User: Here are a bacterial ribonuclease P protein component and a 76-residue minibinder. How does the starting design sit?

Target: MSQPPRLKRRAEFLAVAGKGAKAPMPGLVLQFMPRGDDAPFRVGFTVTKKVGNAVVRNRTKRRLREAVRLALDPDLERGFDIVVIGRDKTAARPFTDLMEDVRKALARARRNAATAARPTAAEAAEPHIQSPDQAEAPSPAQALRP

Starting design: QEEFDNPFALFTKEEIEKGEKILALLEKELGIDFSKYEDEYLYAVLSGLNHPNASLEYYKFTLSDFIEVFQKEKQQ

Modelled complex:
Amino acid sequence: MSQPPRLKRRAEFLAVAGKGAKAPMPGLVLQFMPRGDDAPFRVGFTVTKKVGNAVVRNRTKRRLREAVRLALDPDLERGFDIVVIGRDKTAARPFTDLMEDVRKALARARRNAATAARPTAAEAAEPHIQSPDQAEAPSPAQALRP
Amino acid sequence: QEEFDNPFALFTKEEIEKGEKILALLEKELGIDFSKYEDEYLYAVLSGLNHPNASLEYYKFTLSDFIEVFQKEKQQ
Repeated sequence: MSQPPRLKRRAEFLAVAGKGAKAPMPGLVLQFMPRGDDAPFRVGFTVTKKVGNAVVRNRTKRRLREAVRLALDPDLERGFDIVVIGRDKTAARPFTDLMEDVRKALARARRNAATAARPTAAEAAEPHIQSPDQAEAPSPAQALRP
Repeated sequence: QEEFDNPFALFTKEEIEKGEKILALLEKELGIDFSKYEDEYLYAVLSGLNHPNASLEYYKFTLSDFIEVFQKEKQQ
């Protein structure tokens, strides 16, 4: 698979950070921001300072870059920007688990983006039953509905 | 390459201080010790400061997934 297009500029990372929904996983944190178009997804990578020195951080970024390349197809995944954030646990996590983390994080962040884009009902303590594909487990959306 | 080795480089000192105050308030309100995973929790708050729906409830919603994942890590 070819490399997905990359976020390159500070403003692109800022937009995803400020407007994107977030999904933590054991090996990474993913932020997701819909764009409203049909262009391939773009991805940016960063690591927290707790990950380690420059060698460890660069290795962590390389592992995440490869995990995204193999987990997500830019011909199928379209219309959004993501930022993938390396954690201290990323380096030791088996690569196939990182690929699954990417897939699960994207699915969760996409659901979280849909919930966050609906500011009504939740503020009024209205019950808001919206669980398209996360039906079995208690969801953060249910936790926010008193 | 990405220009950031540190996601906090996206934020001003004032934004970081505001995020730290919000996180401290949430720590007291929720009764959860965020100190082990401060970077991840603080980043989650900071990235939401300019969200159109930013509120204490929005931050609780955003952090609920982080709390779930990272509380299990503390058990190990």

Model: An early binder loop runs along target Thr46 to Thr48, helix 2 reaches target Lys22 and Arg87, and helix 3 covers target Pro24. All structures and binding effects here are computed, not measured.

User: I'm tempted to drop the binder mutation p.Asp39Phe. Would that mean missing a better binder?

Model: No, predicted binding is about the same. Aspartate and phenylalanine both rest against target Lys50 from helix 2, suggesting that charge matters little here.

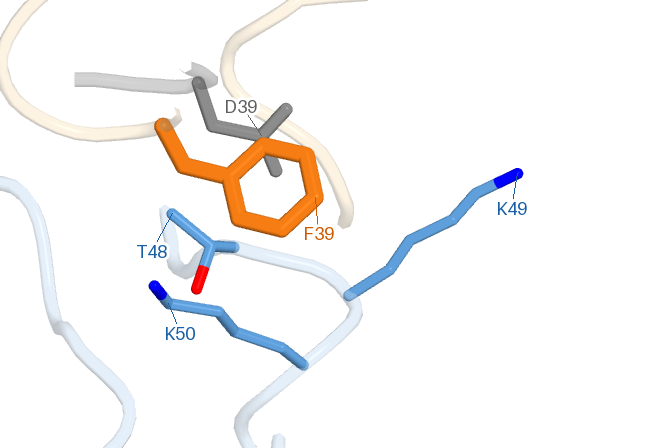
p.Asp39Phe near target Thr48, Lys49 and Lys50, with the old side chain gray, the new orange and target residues blue. Throughout, dashed lines are the polar contacts of just the one model drawn; the description keeps to bonds found in a majority of the models.

User: If p.Phe4Tyr were adopted, would it be worth keeping?

Model: Not especially; modelled binding barely changes. This loop residue loses contact with target Arg10 but retains target Phe13 and its backbone hydrogen bond to target Thr46. The added hydroxyl brings no apparent benefit.

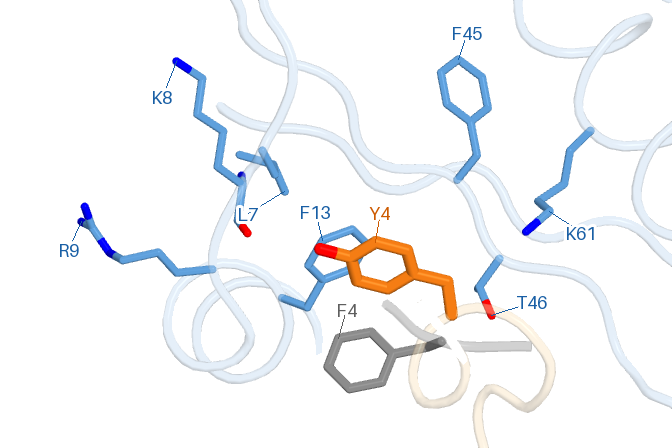
p.Phe4Tyr with target residues including Phe13 and Thr46.

User: Does p.Tyr37Trp leave binding unchanged?

Model: Essentially yes, in the prediction. The loop tyrosine only grazes target Lys50 and Arg87, and the larger tryptophan finds no lasting partner. Binder Pro7 also loses contact with target Val47.

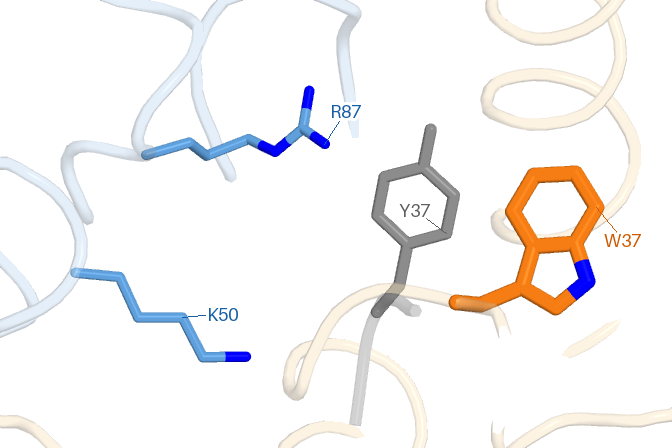
p.Tyr37Trp beside target Lys50 and Arg87.

User: Where does p.Phe66Leu land relative to the current lead, still the starting design?

Model: Below it in predicted binding. From helix 3, Phe66 lies against target Lys22, Pro24 and Val29. Leucine yields no reliable placement, perhaps because this patch needs a broad, flat ring.

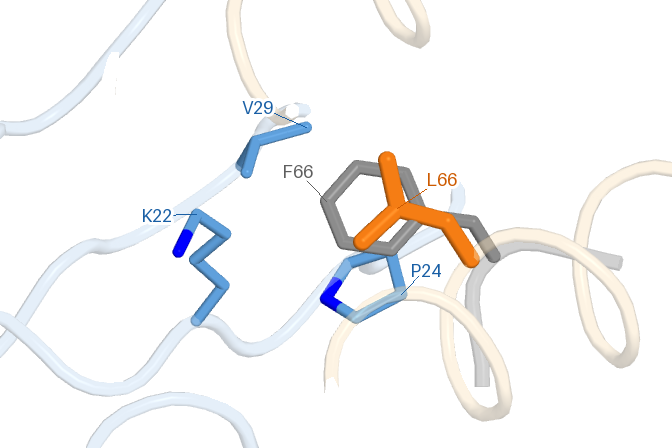
p.Phe66Leu with target Lys22, Pro24 and Val29.

User: Give me a call on p.Asn6Ile with p.Phe70Gln: keep, cut, or indifferent?

Model: Cut; predicted binding worsens. Loop residue Asn6 only brushes target Thr46 and Val47, while Phe70 in helix 3 presses against target Pro24 and Arg87. The candidate's pose is uncertain. Losing the ring is a plausible cause, but the mutations come together.

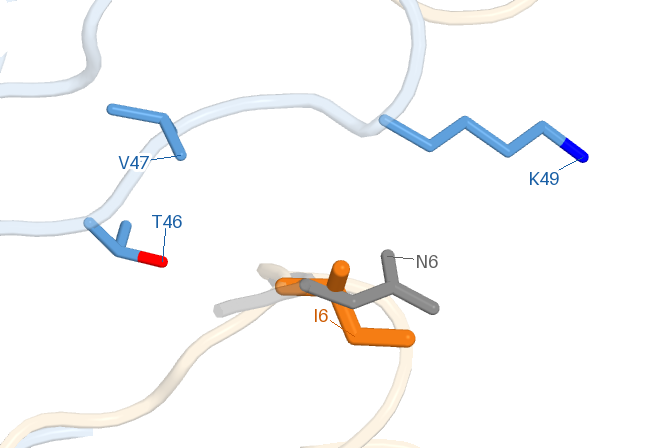
p.Asn6Ile, overlaid on the earlier pose, near target Thr46, Val47 and Lys49.

User: Would dropping the candidate with p.Glu57Tyr and p.Phe61Met mean missing a better binder?

Model: No, drop it; computed binding declines. In helix 3, Glu57 has no lasting target partner and Phe61 touches target Thr115. The candidate has no dependable pose, and neither mutation can be singled out.

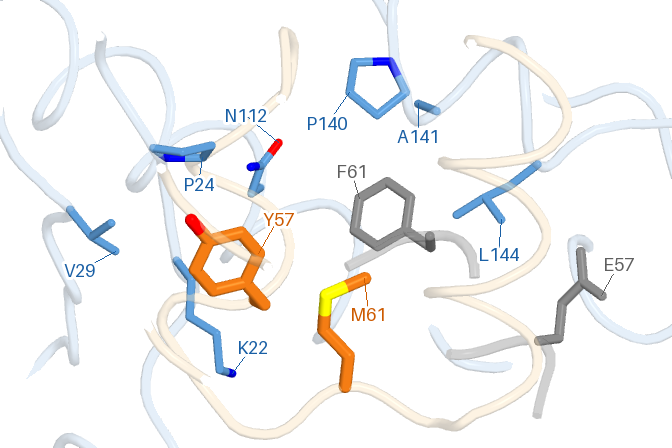
p.Glu57Tyr and p.Phe61Met, overlaid on the earlier pose, with target residues including Lys22, Pro24 and Val29.

User: Would p.Glu73Leu be worth adopting?

Model: No, binding is predicted to decline. Glu73 in helix 3 forms a salt bridge with target Arg87 and lies against target Lys89. Leucine cannot pair with those positive charges, which may explain why no convincing pose emerges.

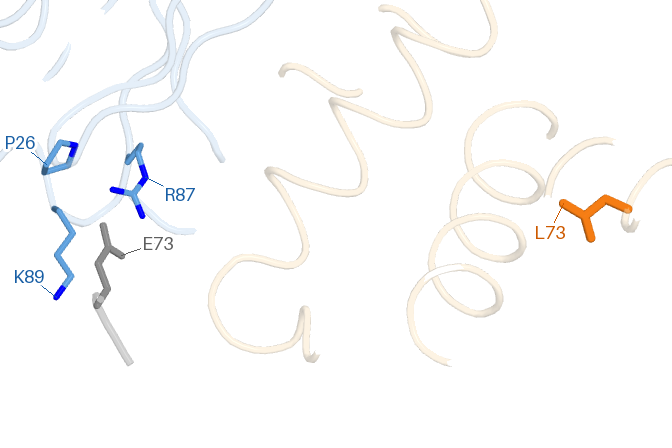
p.Glu73Leu, overlaid on the earlier pose, near target Pro26, Arg87 and Lys89.

User: Does binding stay put with p.Phe70Ala?

Model: No, predicted binding goes down, with no trustworthy pose. A methyl group probably cannot replace the ring against target Pro24 and Arg87. This mutation stands alone, strengthening the earlier suspicion about Phe70.

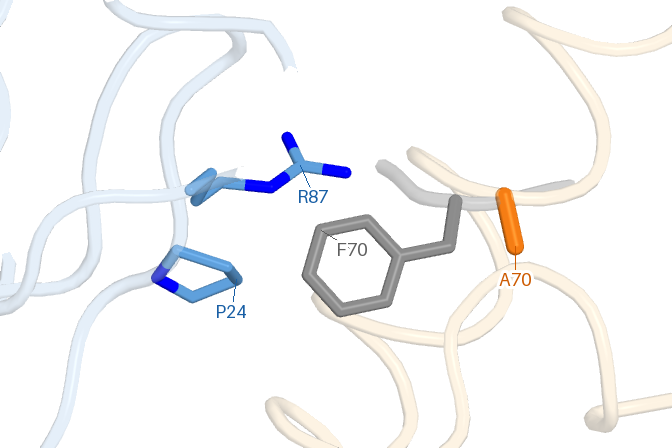
p.Phe70Ala beside target Pro24 and Arg87.

User: Where does p.Ala44Val land against the current lead?

Model: On par in modelled binding. Ala44 in helix 2 skims target Lys22, whereas the bulkier valine makes no consistent contact. Binder Phe61 also leaves target Thr115, apparently at little cost.

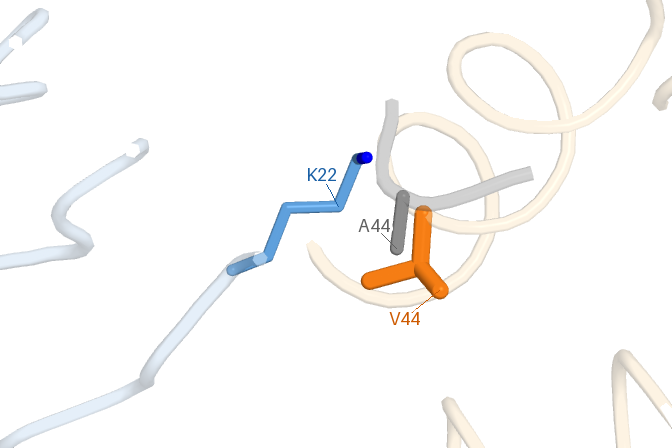
p.Ala44Val near target Lys22.

User: Keep, cut, or indifferent on p.Asp5Glu with p.Gln71Glu?

Model: Keep; predicted binding improves, making this the current lead. Loop residue Asp5 forms salt bridges with target Arg57 and Lys61; the longer glutamate bridges only to Arg57 but also lies against it. Position 71 in helix 3 has no regular target contact either way. The pose shifts, and binder Ala44 gains contact with target Lys22 as binder Thr62 loses it. Extra negative charge may suit this basic target, but neither mutation is isolated.

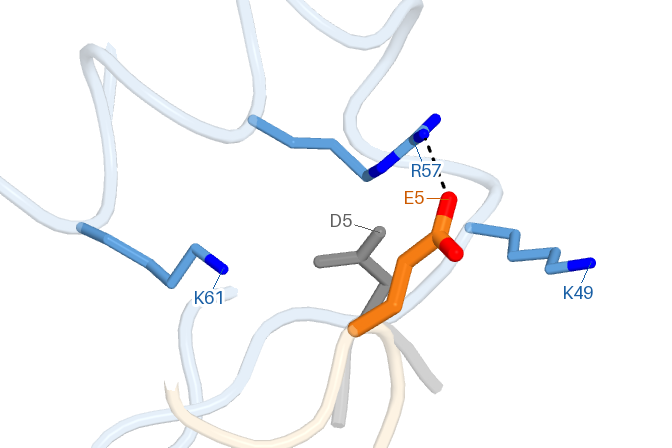
p.Asp5Glu with target Lys49, Arg57 and Lys61.

User: I'm tempted to drop p.Pro7Ile. Would I miss a better binder?

Model: Yes, it is predicted to bind better and joins the current lead. Proline rests on target Thr46, Val47 and Thr48. Isoleucine contacts target Thr46 and Ile85, and its backbone hydrogen-bonds to Thr46 and to Val47's backbone. Proline lacks an amide hydrogen, so replacing it plausibly helps the loop pair with this strand.

As the pose adjusts, binder Phe4, Asn6 and Phe8 gain packing against target Thr46, Val47 and Lys49, respectively. Phe4 leaves target Arg10, and binder Glu40 loses a salt bridge to target Lys50.

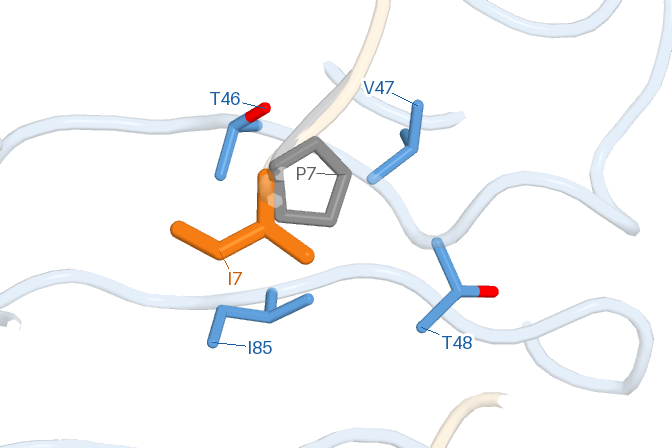
p.Pro7Ile with target Thr46, Val47, Thr48 and Ile85.

User: If p.Phe4Asp were adopted, would it earn its place?

Model: Not especially; computed binding hardly moves. The ring's contacts with target Phe13 and Thr46 give way, in a shifted pose, to a backbone hydrogen bond with target Arg57. The ring therefore seems replaceable.

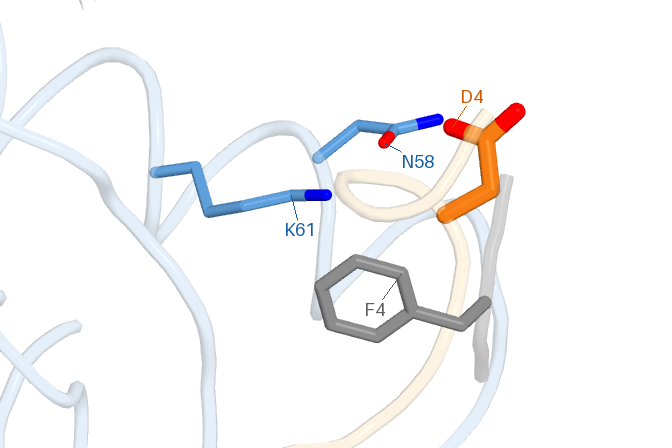
p.Phe4Asp near target Asn58 and Lys61, with the old binder overlaid on the new pose.

User: Do p.His51Val and p.Asn53Tyr together leave binding unchanged?

Model: No, predicted binding falls sharply, and the pose becomes uncertain. Both sit in a loop, where His51 has no stable target contact and Asn53 merely grazes target Glu126 and Pro127. These contacts don't explain the drop; the loop's shape might be disturbed.

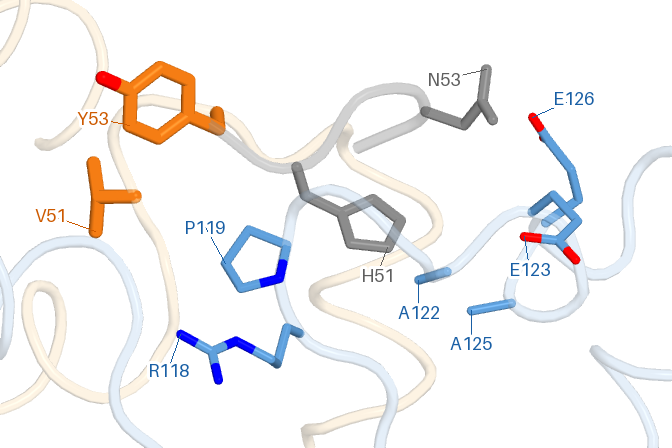
p.His51Val and p.Asn53Tyr, overlaid on the earlier pose, with target residues including Arg118, Pro119 and Glu126.

User: Where does p.Glu68Pro land relative to the current lead?

Model: Below it, by prediction. Glu68 brushes target Arg108, while proline has no lasting contact and may distort helix 3. The pose shifts: binder Glu5 stops packing against target Arg57, and binder Ile7 gains contact with target Thr48 but loses its hydrogen bond to target Thr46.

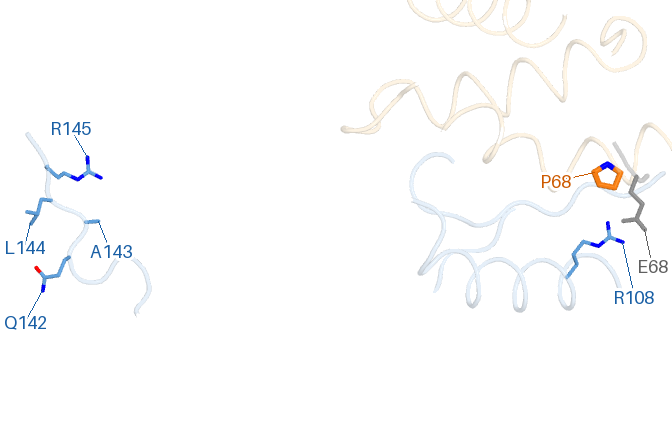
p.Glu68Pro with target Arg108 and Gln142 to Arg145.

User: Your call on p.Phe4Val?

Model: Cut; modelled binding worsens. Valine still touches target Phe13 and makes a backbone hydrogen bond to target Thr46, but binder Ile7 loses its own bond to Thr46 as the pose moves. Binder Ser47 gains contact with target Lys22. Since aspartate is tolerated, altered loop seating seems a likelier cause than the missing ring.

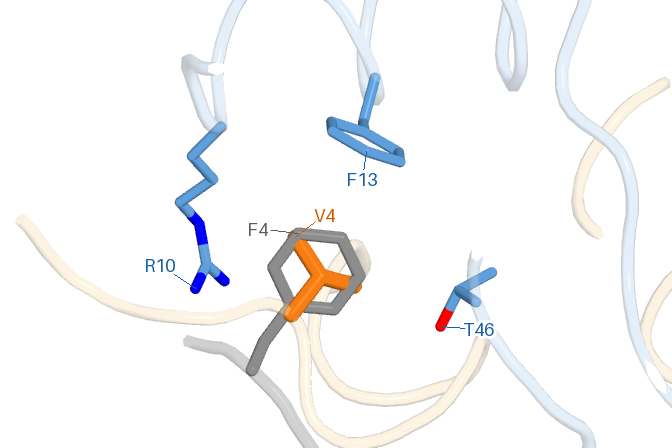
p.Phe4Val with target Arg10, Phe13 and Thr46.

User: I'm tempted to drop p.Ala9Asp. Would that mean missing a better binder?

Model: Yes, keep it; predicted binding improves, so it enters the current lead. This loop position retains its backbone hydrogen bond to target Arg10, while a pose shift brings binder Glu3 against target Arg9. The aspartate shows no salt bridge, so general attraction to this basic region is only a possible explanation.

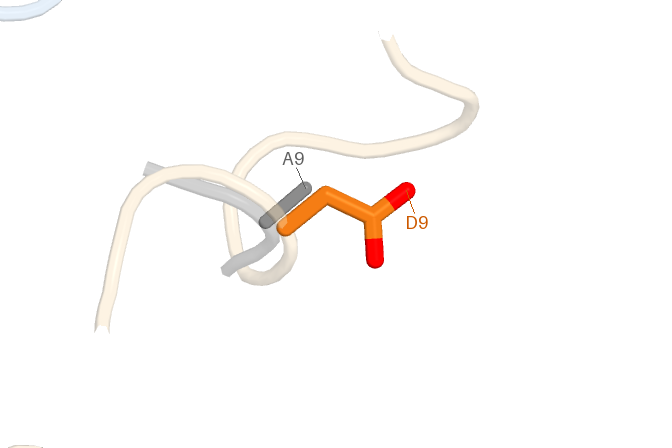
p.Ala9Asp, with no target residue close enough to draw.

User: Would p.Asn50Ser be worth adopting?

Model: Not especially; expected binding barely changes. The loop asparagine has no regular partner, whereas serine hydrogen-bonds to the backbone of target Gly18. The pose shifts and binder Glu2 pairs with target Arg6, but exposed polar contacts may gain little over contact with water.

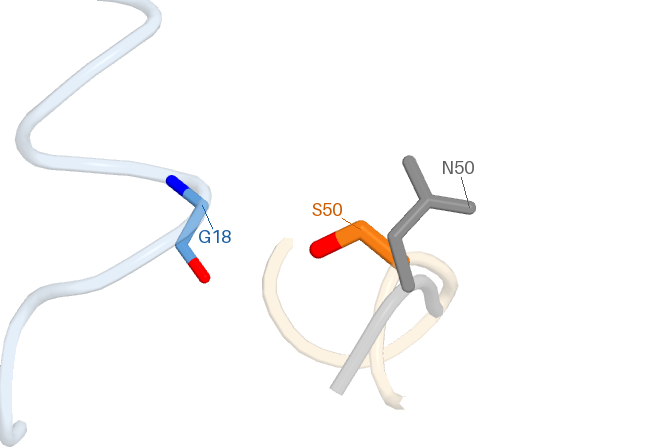
p.Asn50Ser beside target Gly18.

User: Does p.Glu20Lys leave binding unchanged?

Model: Yes, predicted binding is about level. Neither side chain engages the target from helix 1, though binder Leu10 gains contact with target Arg10. Distance from the interface probably makes the charge reversal tolerable.

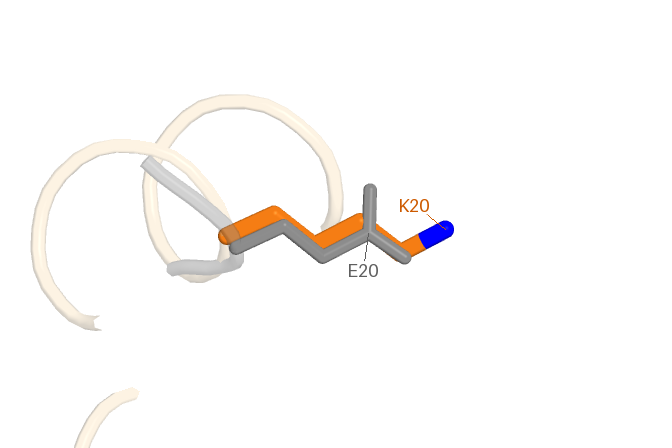
p.Glu20Lys, with no target residue close enough to draw.

User: Which design comes out best?

Model: The one carrying p.Asp5Glu, p.Pro7Ile, p.Ala9Asp and p.Gln71Glu. Its predicted binding is far better than the start's, with a confidently modelled interface.

Final design: QEEFENIFDLFTKEEIEKGEKILALLEKELGIDFSKYEDEYLYAVLSGLNHPNASLEYYKFTLSDFIEVFEKEKQQ

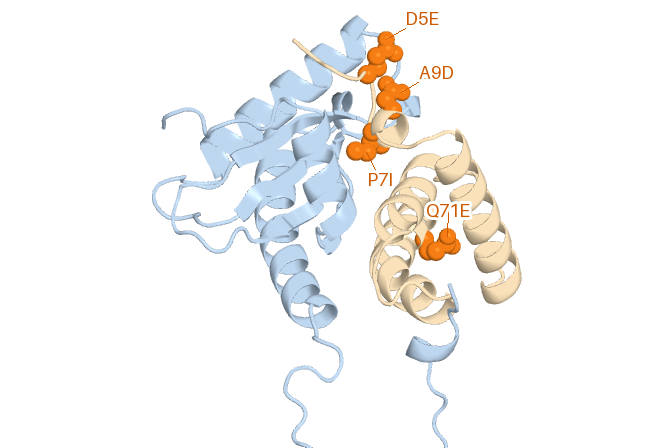
The final complex, with the target pale blue, the binder pale orange and changed side chains as orange spheres.

User: What does this target want from a binder?

Model: The predictions favor a loop that pairs with target Thr46 and Val47, with a hydrophobic residue and an available backbone amide at binder position 7. Nearby acids appear to suit the basic surroundings, namely binder Asp9 and Glu5, though Glu5 is assessed only alongside Glu71.

On helix 3, they favor aromatic rings at binder positions 66 and 70 around target Pro24, and an acid at 73 facing target Arg87 and Lys89. Binder Tyr43, Ser47 and Asp65 supply hydrogen bonds to target Gln31, Lys22 and Asn112, but their importance is untested.

They disfavor shrinking those rings, leucine at binder position 73, proline at 68, valine at 4, the paired changes at 57 and 61, and especially those at 51 and 53. Extra bulk at binder positions 37, 39 or 44 brings no predicted gain.